Nanobody variants against a glutathione S-transferase

The target is a glutathione S-transferase from Pentapetalae: MAGKVILLDFWPSMFGMRCRIALALKGIQYEYKEEDLRNKSDLLLQMNPIHKKIPVLVHDGKPVCESLIILHYIDETWPDKCPLLPSDPYQRAQARFWADYVDKKFYDLGRKVWTTKGEEQEMGKKELIGSIKLLEGELGDKPFFGGEKLGFVDIALVPFTTWFHAYEVCGSFSIEAQCPKLMAWTKRCLEIECVSKSLADPHKVCDFVLQLKKALGIE

The starting binder is a nanobody, numbered sequentially along its chain: EVQLVESGGGLVQPGGSLRLSCAASGFTFKDYFMSWVRQAPGKGLEWIGRINTVGSTKYNPSLESLVTISRDNSKNTLYLQMNSLRAEDTATYYCAREYLDIMRNFQNLEPDVWGQGTTVTVSS

Folding the sequences together gives this model.
């Protein structure tokens, strides 16, 4: 077998889930290595010494770090199977923009919902819903952000939906009721076996978040 | 731009008390965990404690009886109250902002923004 592939990952990480989906869609066999981020492995520290973060894709002993960079690497290395990015340069730039938006805005809004209380939490809930509505606008009438088929933005975003139940519990509100278009899109993504098998169970994620809130003293 | 500016350092006699302040700007202070860290001359960094977004604190066990961390979110200010100071408490004291990136790097004590520090000297 040409090319040994290892994924250093953490099971509830939405960033790790991106890599699981991409590898599954490409049909790439890999060794999954679960990290204890409180006691990081020597391999993780060796392969990502700068940031010491997951996910890390190790391909033939060579590390690729950062989940969106890993997605690009997977798409370029195995270009014939299930292309993730469009060929048109403008459409590629737009896909990269929305994935970057998810990382720089959407991640922090979710964090605000589960880590704050009171007025700050209420603002976080409003901002999160607003951000989802913005993404629903980009989706438009398309079944996927990639158009007729799941693409790069879909893979970047859908793992974050596994945390929605935790946010709803922590903030006492309903994303499902307020954002039916994005929730319908989520269901379409989950009908793809490579996606559904790669995503964490939202109820297990919620249990994890509640335990983490207690450990951090937020309760 | 994100800034943390410590103040309130100086010379204090053994047994004395001192309150340090940290003024925060350029970010939504109330959304972040904050911490205090000190460095005695010729020594490594020593974590003092952390305060979360709702005011709950966690301390280095060896310093817990000496210090109290508080915050005033209306003034964007972090505080460190130190009592019964000893010569070994002579150090530069830093405030720091903690970013919670638990899904990629779970380390509760990894500040992402540091102040320049304020020096406390405990001497008779």
């Amino acid at each position: 077998m040409a090319g040994k592939v290892i994924l250093l990952d953490f099971w509830p990480s939405m960033f790790g889930m991106r890599c699981r989906i991409a590898l599954a869609l490409k049909g790439i066999q890999y060794e999954y290595k679960e990290e204890d981020l409180r006691n990081k492995s020597d391999l993780l520290l060796q392969m990502n010494p700068i940031h010491k973060k997951i996910p890390v894709l190790v391909h033939d002993g060579k590390p690729v770090c950062e989940s969106l960079i890993i997605l690009h690497y997977i798409d370029e290395t195995w270009p014939d199977k299930c292309p993730l990015l469009p060929s048109d340069p403008y459409q590629r730039a737009q896909a990269r923009f929305w994935a970057d938006y998810v990382d720089k805005k959407f991640y922090d809004l979710g964090r605000k919902v589960w880590t704050t209380k009171g007025e700050e939490q209420e603002m976080g809930k409003k901002e999160l819903i607003g951000s989802i509505k913005l993404l629903e606008g980009e989706l438009g009438d398309k079944p996927f952000f990639g158009g007729e088929k799941l693409g790069f933005v879909d893979i970047a975003l859908v793992p974050f939906t596994t945390w929605f139940h935790a946010y709803e519990v922590c903030g006492s509100f309903s994303i499902e009721a307020q954002c039916p278009k994005l929730m319908a899109w989520t269901k379409r993504c989950l009908e793809i076996e490579c996606v559904s098998k790669s995503l964490a169970d939202p109820h297990k994620v919620c249990d994890f978040v509640l335990q983490l809130k207690k450990a951090l003293g937020i309760e | 731009e994100v800034q943390l500016v410590e103040s309130g350092g100086g010379l204090v006699q053994p047994g004395g008390s001192l309150r340090l302040s940290c003024a925060a700007s350029g970010f939504t202070f109330k959304d972040y965990f904050m911490s205090w860290v000190r460095q005695a001359p010729g020594k490594g960094l020593e974590w003092i404690g952390r305060i979360n977004t709702v005011g709950s604190t966690k301390y280095n066990p060896s310093l817990e009886s000496l210090v109290t961390i508080s915050r005033d979110n209306s003034k964007n200010t972090l505080y460190l109250q130190m009592n019964s100071l000893r010569a070994e408490d002579t150090a530069t004291y830093y405030c720091a902002r903690e970013y919670l990136d638990i899904m990629r790097n779970f380390q509760n004590l990894e500040p992402d923004v540091w102040g320049q520090g304020t020096t406390v000297t405990v001497s008779s």

All structures and binding outcomes here are model predictions, and experiments might show something different.

Q: How does N52S/N105D rate as a change to the starting binder?

A: Harmful, most likely, so the starting design remains the template. In it, binder Asn52 hydrogen-bonds to the target backbone at Leu216 and Gly217, and Asn105 to target Lys40. The variant cannot be placed reliably on the target. Serine may be too short to reach that backbone, but either change could be responsible.

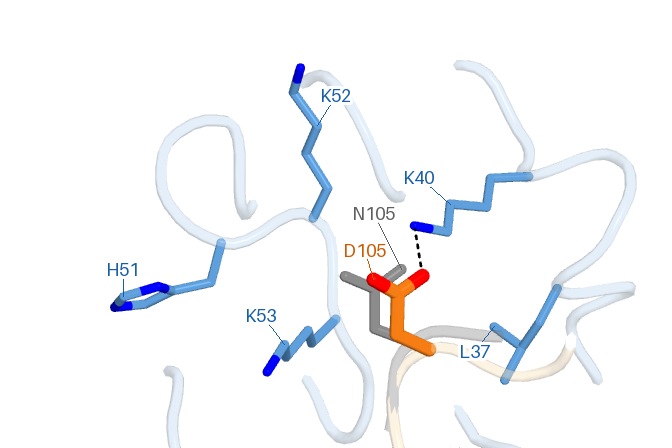
N105D is shown with the old side chain gray, the new one orange and target residues, including Lys40 and Lys53, blue. Only one of the repeated predictions is pictured each time, with dashes for its possible hydrogen bonds; the text goes by what most predictions agree on, which may be fewer bonds.

Q: Say we engineer T28S/F106Y into the binder. Gain, loss, or no real change?

A: A predicted gain, and this variant becomes the template. Neither threonine nor serine at binder position 28 makes a lasting contact. Tyr106 rests against target Leu37, Arg38 and Leu212, as phenylalanine does. Binder Lys30 loses its salt bridge to target Glu120, and Phe33 its contact with target Ile218. The contacts do not explain the gain, and neither change can take sole credit.

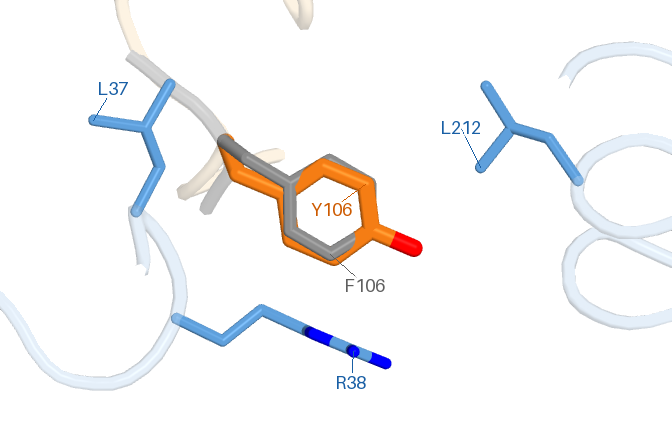
F106Y is shown with target Leu37, Arg38 and Leu212.

Q: I only have budget for variants that improve binding. Does L100P qualify?

A: It doesn't; predicted binding goes down, and the template stays. Binder Leu100, in the CDR3 loop, lies against target Arg111 and hydrogen-bonds to it through its own backbone. The proline variant has no dependable modelled position. Proline restricts the backbone and lacks an amide hydrogen, so it may distort the loop.

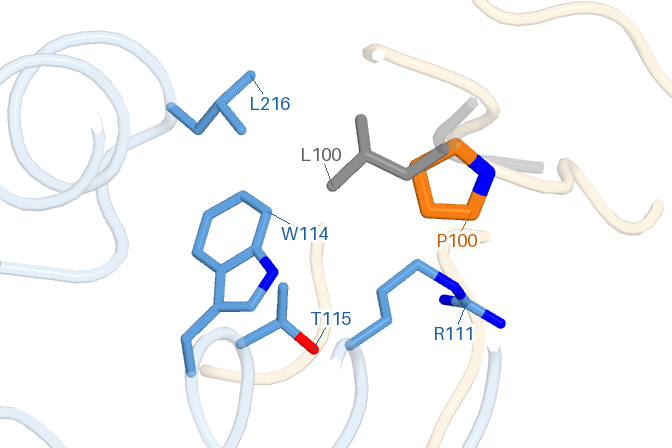
L100P is shown with target Arg111, Trp114, Thr115 and Leu216.

Q: Is the Y99F variant a stronger binder than the template?

A: No, it is predicted to be much weaker and is dropped. Binder Tyr99 hydrogen-bonds to target Asp108 and Arg111 and leans on the arginine. How the variant sits is uncertain, but phenylalanine lacks only the hydroxyl, which suggests that this group is an important link to the charged face of the target helix.

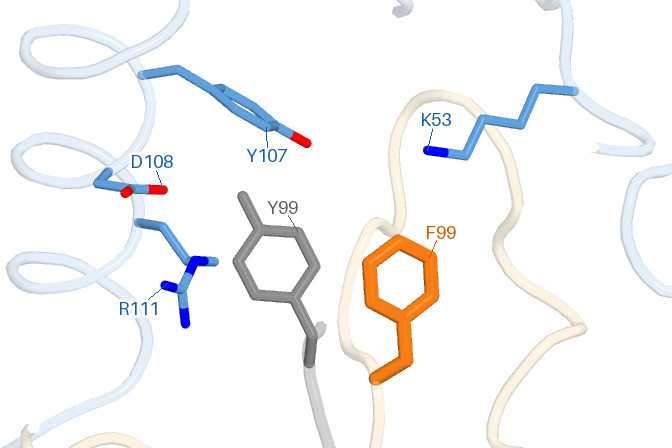
Y99F is shown with target Lys53, Tyr107, Asp108 and Arg111.

Q: How does D31S rate as a change to the binder?

A: Beneficial, by prediction, and it joins the template. Binder Asp31, in CDR1, forms a salt bridge with target Lys112. Serine gives that up but touches both Lys112 and Glu120 of the target. Binder Ser28 gains a hydrogen bond to Glu120, while Phe33 and Ser56 pick up target Ile218 and Gly217, respectively. Removing a negative charge near Glu120 may be worth more than the salt bridge.

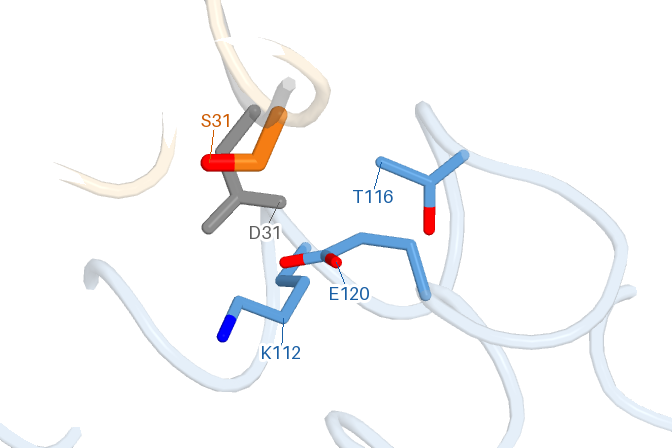
D31S is shown with target Lys112, Thr116 and Glu120.

Q: Say we put Y99H into the binder. Gain, loss, or no real change?

A: A computed loss, so Tyr99 stays. Histidine only grazes target Asp108, where tyrosine hydrogen-bonds to both Asp108 and Arg111. The backbone bond from binder Leu100 to Arg111 also goes. Histidine is polar and aromatic too, but probably too short to stand in for tyrosine.

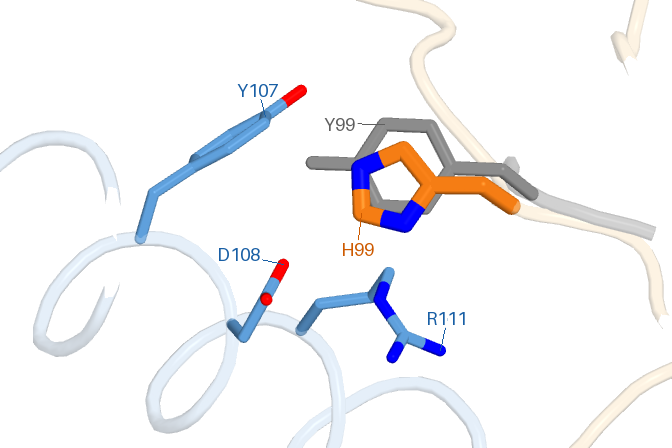
Y99H is shown with target Tyr107, Asp108 and Arg111.

Q: If only improved binders are worth making, does S31L/L100I qualify?

A: It doesn't; modelled binding falls sharply, and neither change is kept. Binder Leu31 still touches target Lys112 and adds a backbone bond to target Arg111, but positions 28 and 31 both lose target Glu120. Binder Ile100 rests on Arg111 without the backbone bond that leucine makes. Bulk at 31 or branching near the backbone at 100 could be the cause.

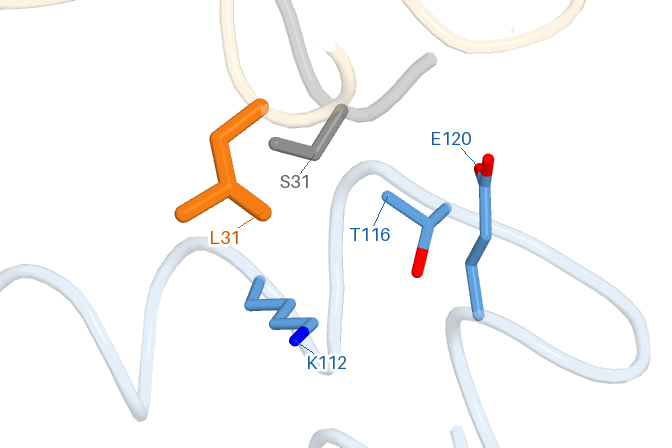
S31L is shown with target Lys112, Thr116 and Glu120.

Q: Does S56H/L100Y bind more strongly than the template?

A: No, far more weakly in the model, so the template stands. Binder Ser56 sits against target Gly217, which histidine hardly reaches. Tyr100 meets target Trp114 and Leu216 but gives up the backbone bond to Arg111. Despite new contacts elsewhere, binder Tyr99 and Met103 lose hydrogen bonds to target Arg111 and Ser13. The larger ring may displace CDR3, though the two changes are not separated.

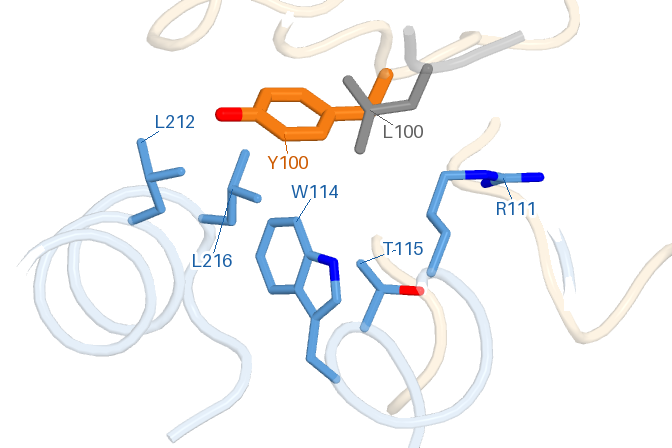
L100Y is shown with target Arg111, Trp114, Leu212 and Leu216.

Q: How would you rate R104K for binding?

A: Beneficial, most likely, and it is carried into the template. Binder Arg104 touches target Phe15, Lys53 and Ile54, pairing backbone to backbone with Ile54. Lysine keeps the Lys53 contact, and its backbone bonds to target Lys40 instead. Binder Leu100 now reaches target Trp114 and Leu216, and Asp101 settles against target Tyr107, although binder Met103 and Asn105 lose some contacts. The charge is unchanged, so the slimmer side chain may let the loop seat better.

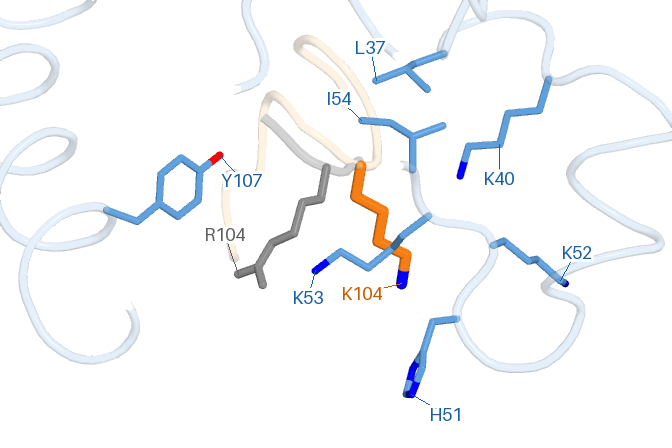
R104K is shown with target Lys40, Lys53, Ile54 and Tyr107.

Q: Suppose the binder carries Y106K. Gain, loss, or no real change?

A: A predicted loss, and tyrosine is retained. Binder Tyr106 lies against target Phe10, Arg38, Phe208 and Leu212. Lysine keeps only Arg38 and Phe208, and brings its positive charge close to the arginine. Repulsion and poorer coverage of a largely hydrophobic patch probably both contribute.

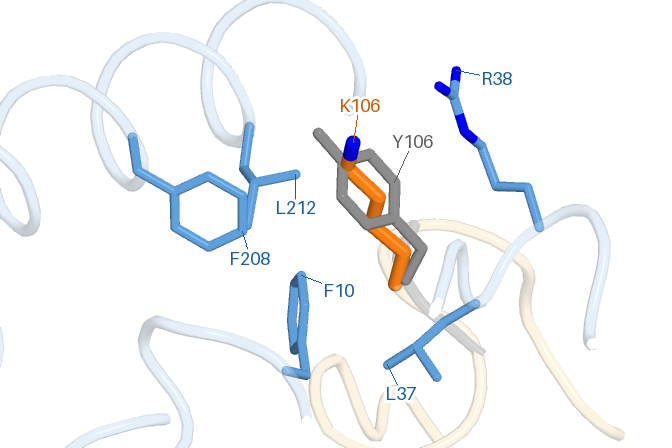
Y106K is shown with target Phe10, Arg38, Phe208 and Leu212.

Q: My budget covers only gains in binding. Does K104W qualify?

A: It doesn't; computed binding drops steeply, so Lys104 stays. Tryptophan preserves the contacts with target Lys40 and Lys53 and adds a hydrogen bond to the backbone of target His51. However, binder Asn105 loses its bond to Lys40, and Met103 its contact with target Pro12. The bulky ring may gain its own contact at its neighbours' expense.

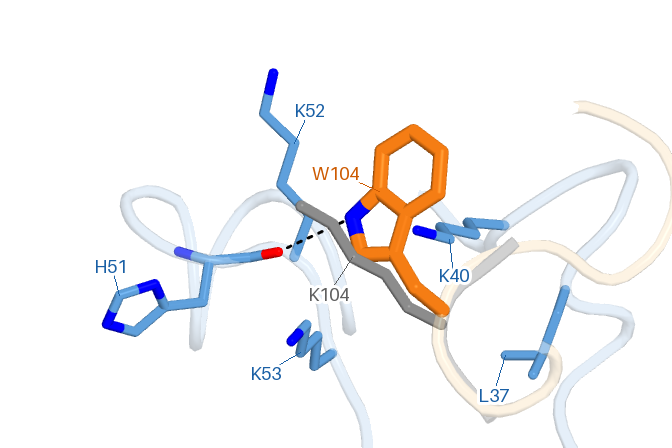
K104W is shown with target Lys40, His51 and Lys53.

Q: Is the T53L/I102L variant a stronger binder than the template?

A: No, it is expected to be much weaker and is set aside. Binder Thr53 hydrogen-bonds to the backbone of target Thr115 and touches Thr116. Binder Ile102 nestles among target Trp114, Phe208 and Leu212. The model finds no convincing arrangement for the variant. Leucine removes a hydroxyl at 53 and alters the shape at 102, and either could matter.

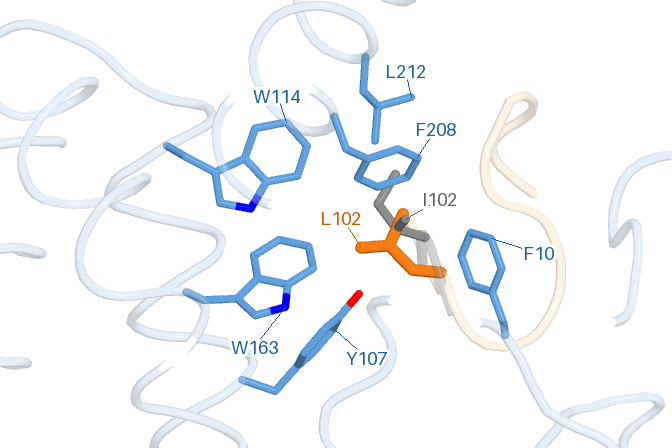
I102L is shown with target Tyr107, Trp114, Phe208 and Leu212.

Q: How does N105S/Y106M rate as a pair of changes?

A: Very harmful, by prediction, and neither is adopted. Binder Asn105 hydrogen-bonds to target Lys40, whereas the shorter serine finds no stable partner. Met106 covers much the same patch as tyrosine, trading target Leu212 for Leu37, while binder Met103 slips off target Phe10 and Pro12. The missing bond, the missing ring or both may loosen the loop.

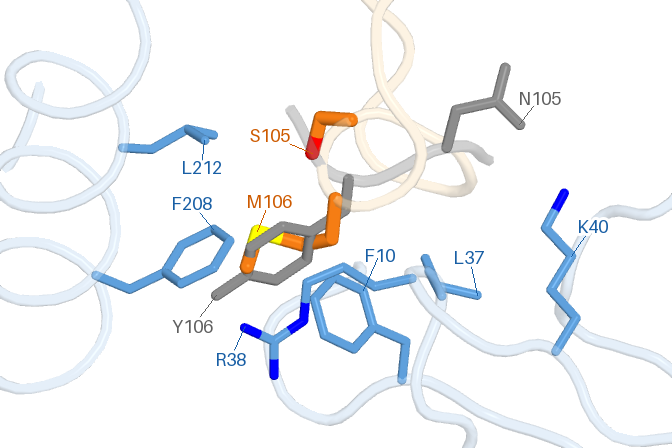
N105S/Y106M is shown with target Phe10, Leu37, Arg38, Lys40 and Leu212.

Q: Say we engineer S28Y/K30H into the binder. Gain, loss, or no real change?

A: A large modelled loss, leaving the template as it is. His30 touches target Glu120, as lysine does, and adds a hydrogen bond to it. But Tyr28 only brushes target Lys112 and Glu120, and the template's bonds from Ser28 and Ser31 to Glu120 both disappear. Small hydroxyl side chains may fit this carboxylate best, though neither change is tested alone.

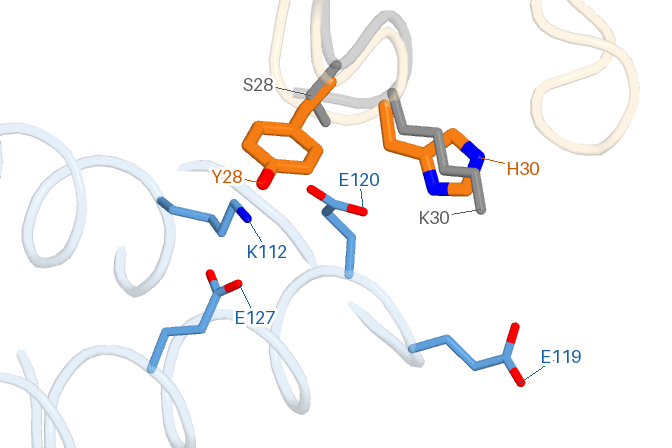
S28Y/K30H is shown with target Lys112, Glu119, Glu120 and Glu127.

Q: I can only pay for variants that bind better. Does I102L alone qualify?

A: It doesn't; predicted binding goes far down, and Ile102 stays. Leucine keeps the backbone bond to target Tyr107 but contacts target Trp163 in place of Trp114, Phe208 and Leu212. Binder Ser31, Leu100 and Asp101 also lose hydrogen bonds. The two side chains differ only in branching, so this pocket appears to select for shape. This change could by itself account for the T53L/I102L result.

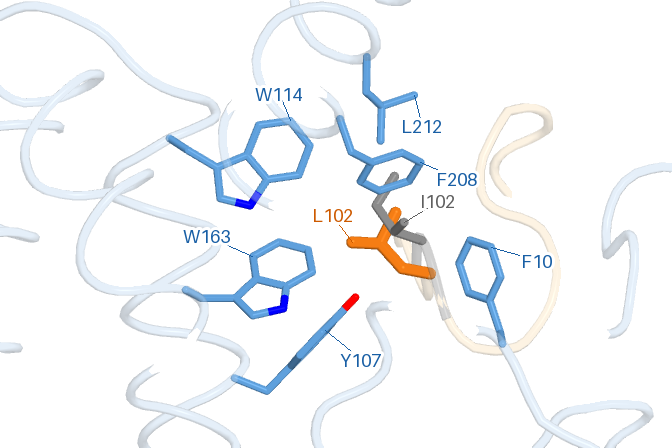
I102L is shown with target Trp114, Trp163, Phe208 and Leu212.

Q: Is Y106F a stronger binder than the template?

A: No, it is computed to be weaker and is not kept. Phenylalanine still meets target Phe10, Arg38 and Leu212, but exchanges Phe208 for Leu37. The comparison isolates the hydroxyl and suggests that F106Y contributes to the T28S/F106Y gain. Binder Tyr106 shows no hydrogen bond to the target in the template, so the reason remains unclear.

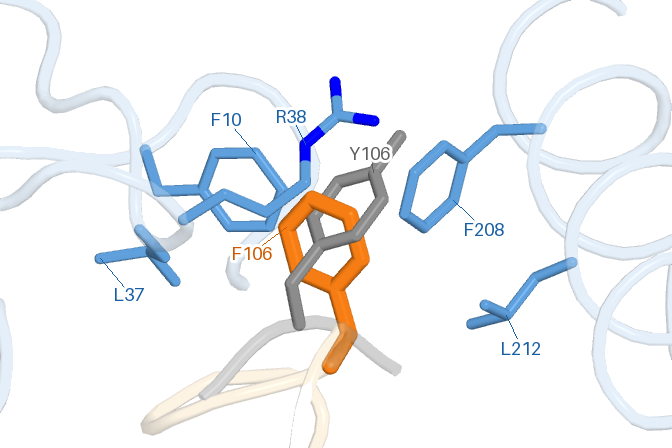
Y106F is shown with target Phe10, Leu37, Arg38, Phe208 and Leu212.

The best design overall is T28S/D31S/R104K/F106Y, which has a confidently modelled interface and is predicted to bind far better than the start: EVQLVESGGGLVQPGGSLRLSCAASGFSFKSYFMSWVRQAPGKGLEWIGRINTVGSTKYNPSLESLVTISRDNSKNTLYLQMNSLRAEDTATYYCAREYLDIMKNYQNLEPDVWGQGTTVTVSS

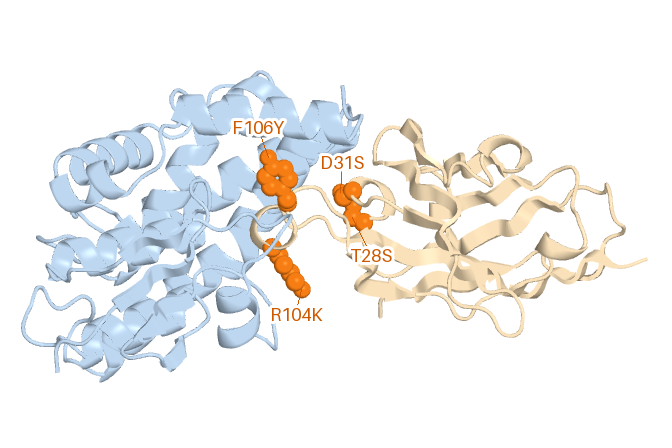
The whole final complex has the target in pale blue, the binder in pale orange and the side chains that differ from the start as orange spheres.

Against this target, the predictions favor a CDR3 with a closely fitted hydrophobic centre. Binder position 102 calls for isoleucine against target Trp114, Phe208 and Leu212, and position 106 for tyrosine over phenylalanine or lysine. Binder Leu100 lies across target Arg111, Trp114 and Leu216. Binder Met103, never varied, sits among target Phe10, Pro12 to Phe15, Tyr107 and Trp163.

Around that centre, they favor polar groups with suitable reach: binder Tyr99 for target Asp108, Asp101 for target Lys53, and Asn105 for target Lys40, with lysine preferred over arginine or tryptophan at 104. In CDR1, serines at 28 and 31 suit target Glu120, while Asn52 and Thr53 of CDR2 hold the target backbone. Support for positions 28, 52, 53 and 105 comes only from contacts and paired changes, and for 101 from contacts alone.

The predictions argue against proline at binder position 100, an acid at 31, a positive charge at 106 and a bulky ring at 104. They also caution against assuming that a conservative change is safe, since removing the hydroxyl at 99 or moving a methyl group at 102 brings a large predicted loss.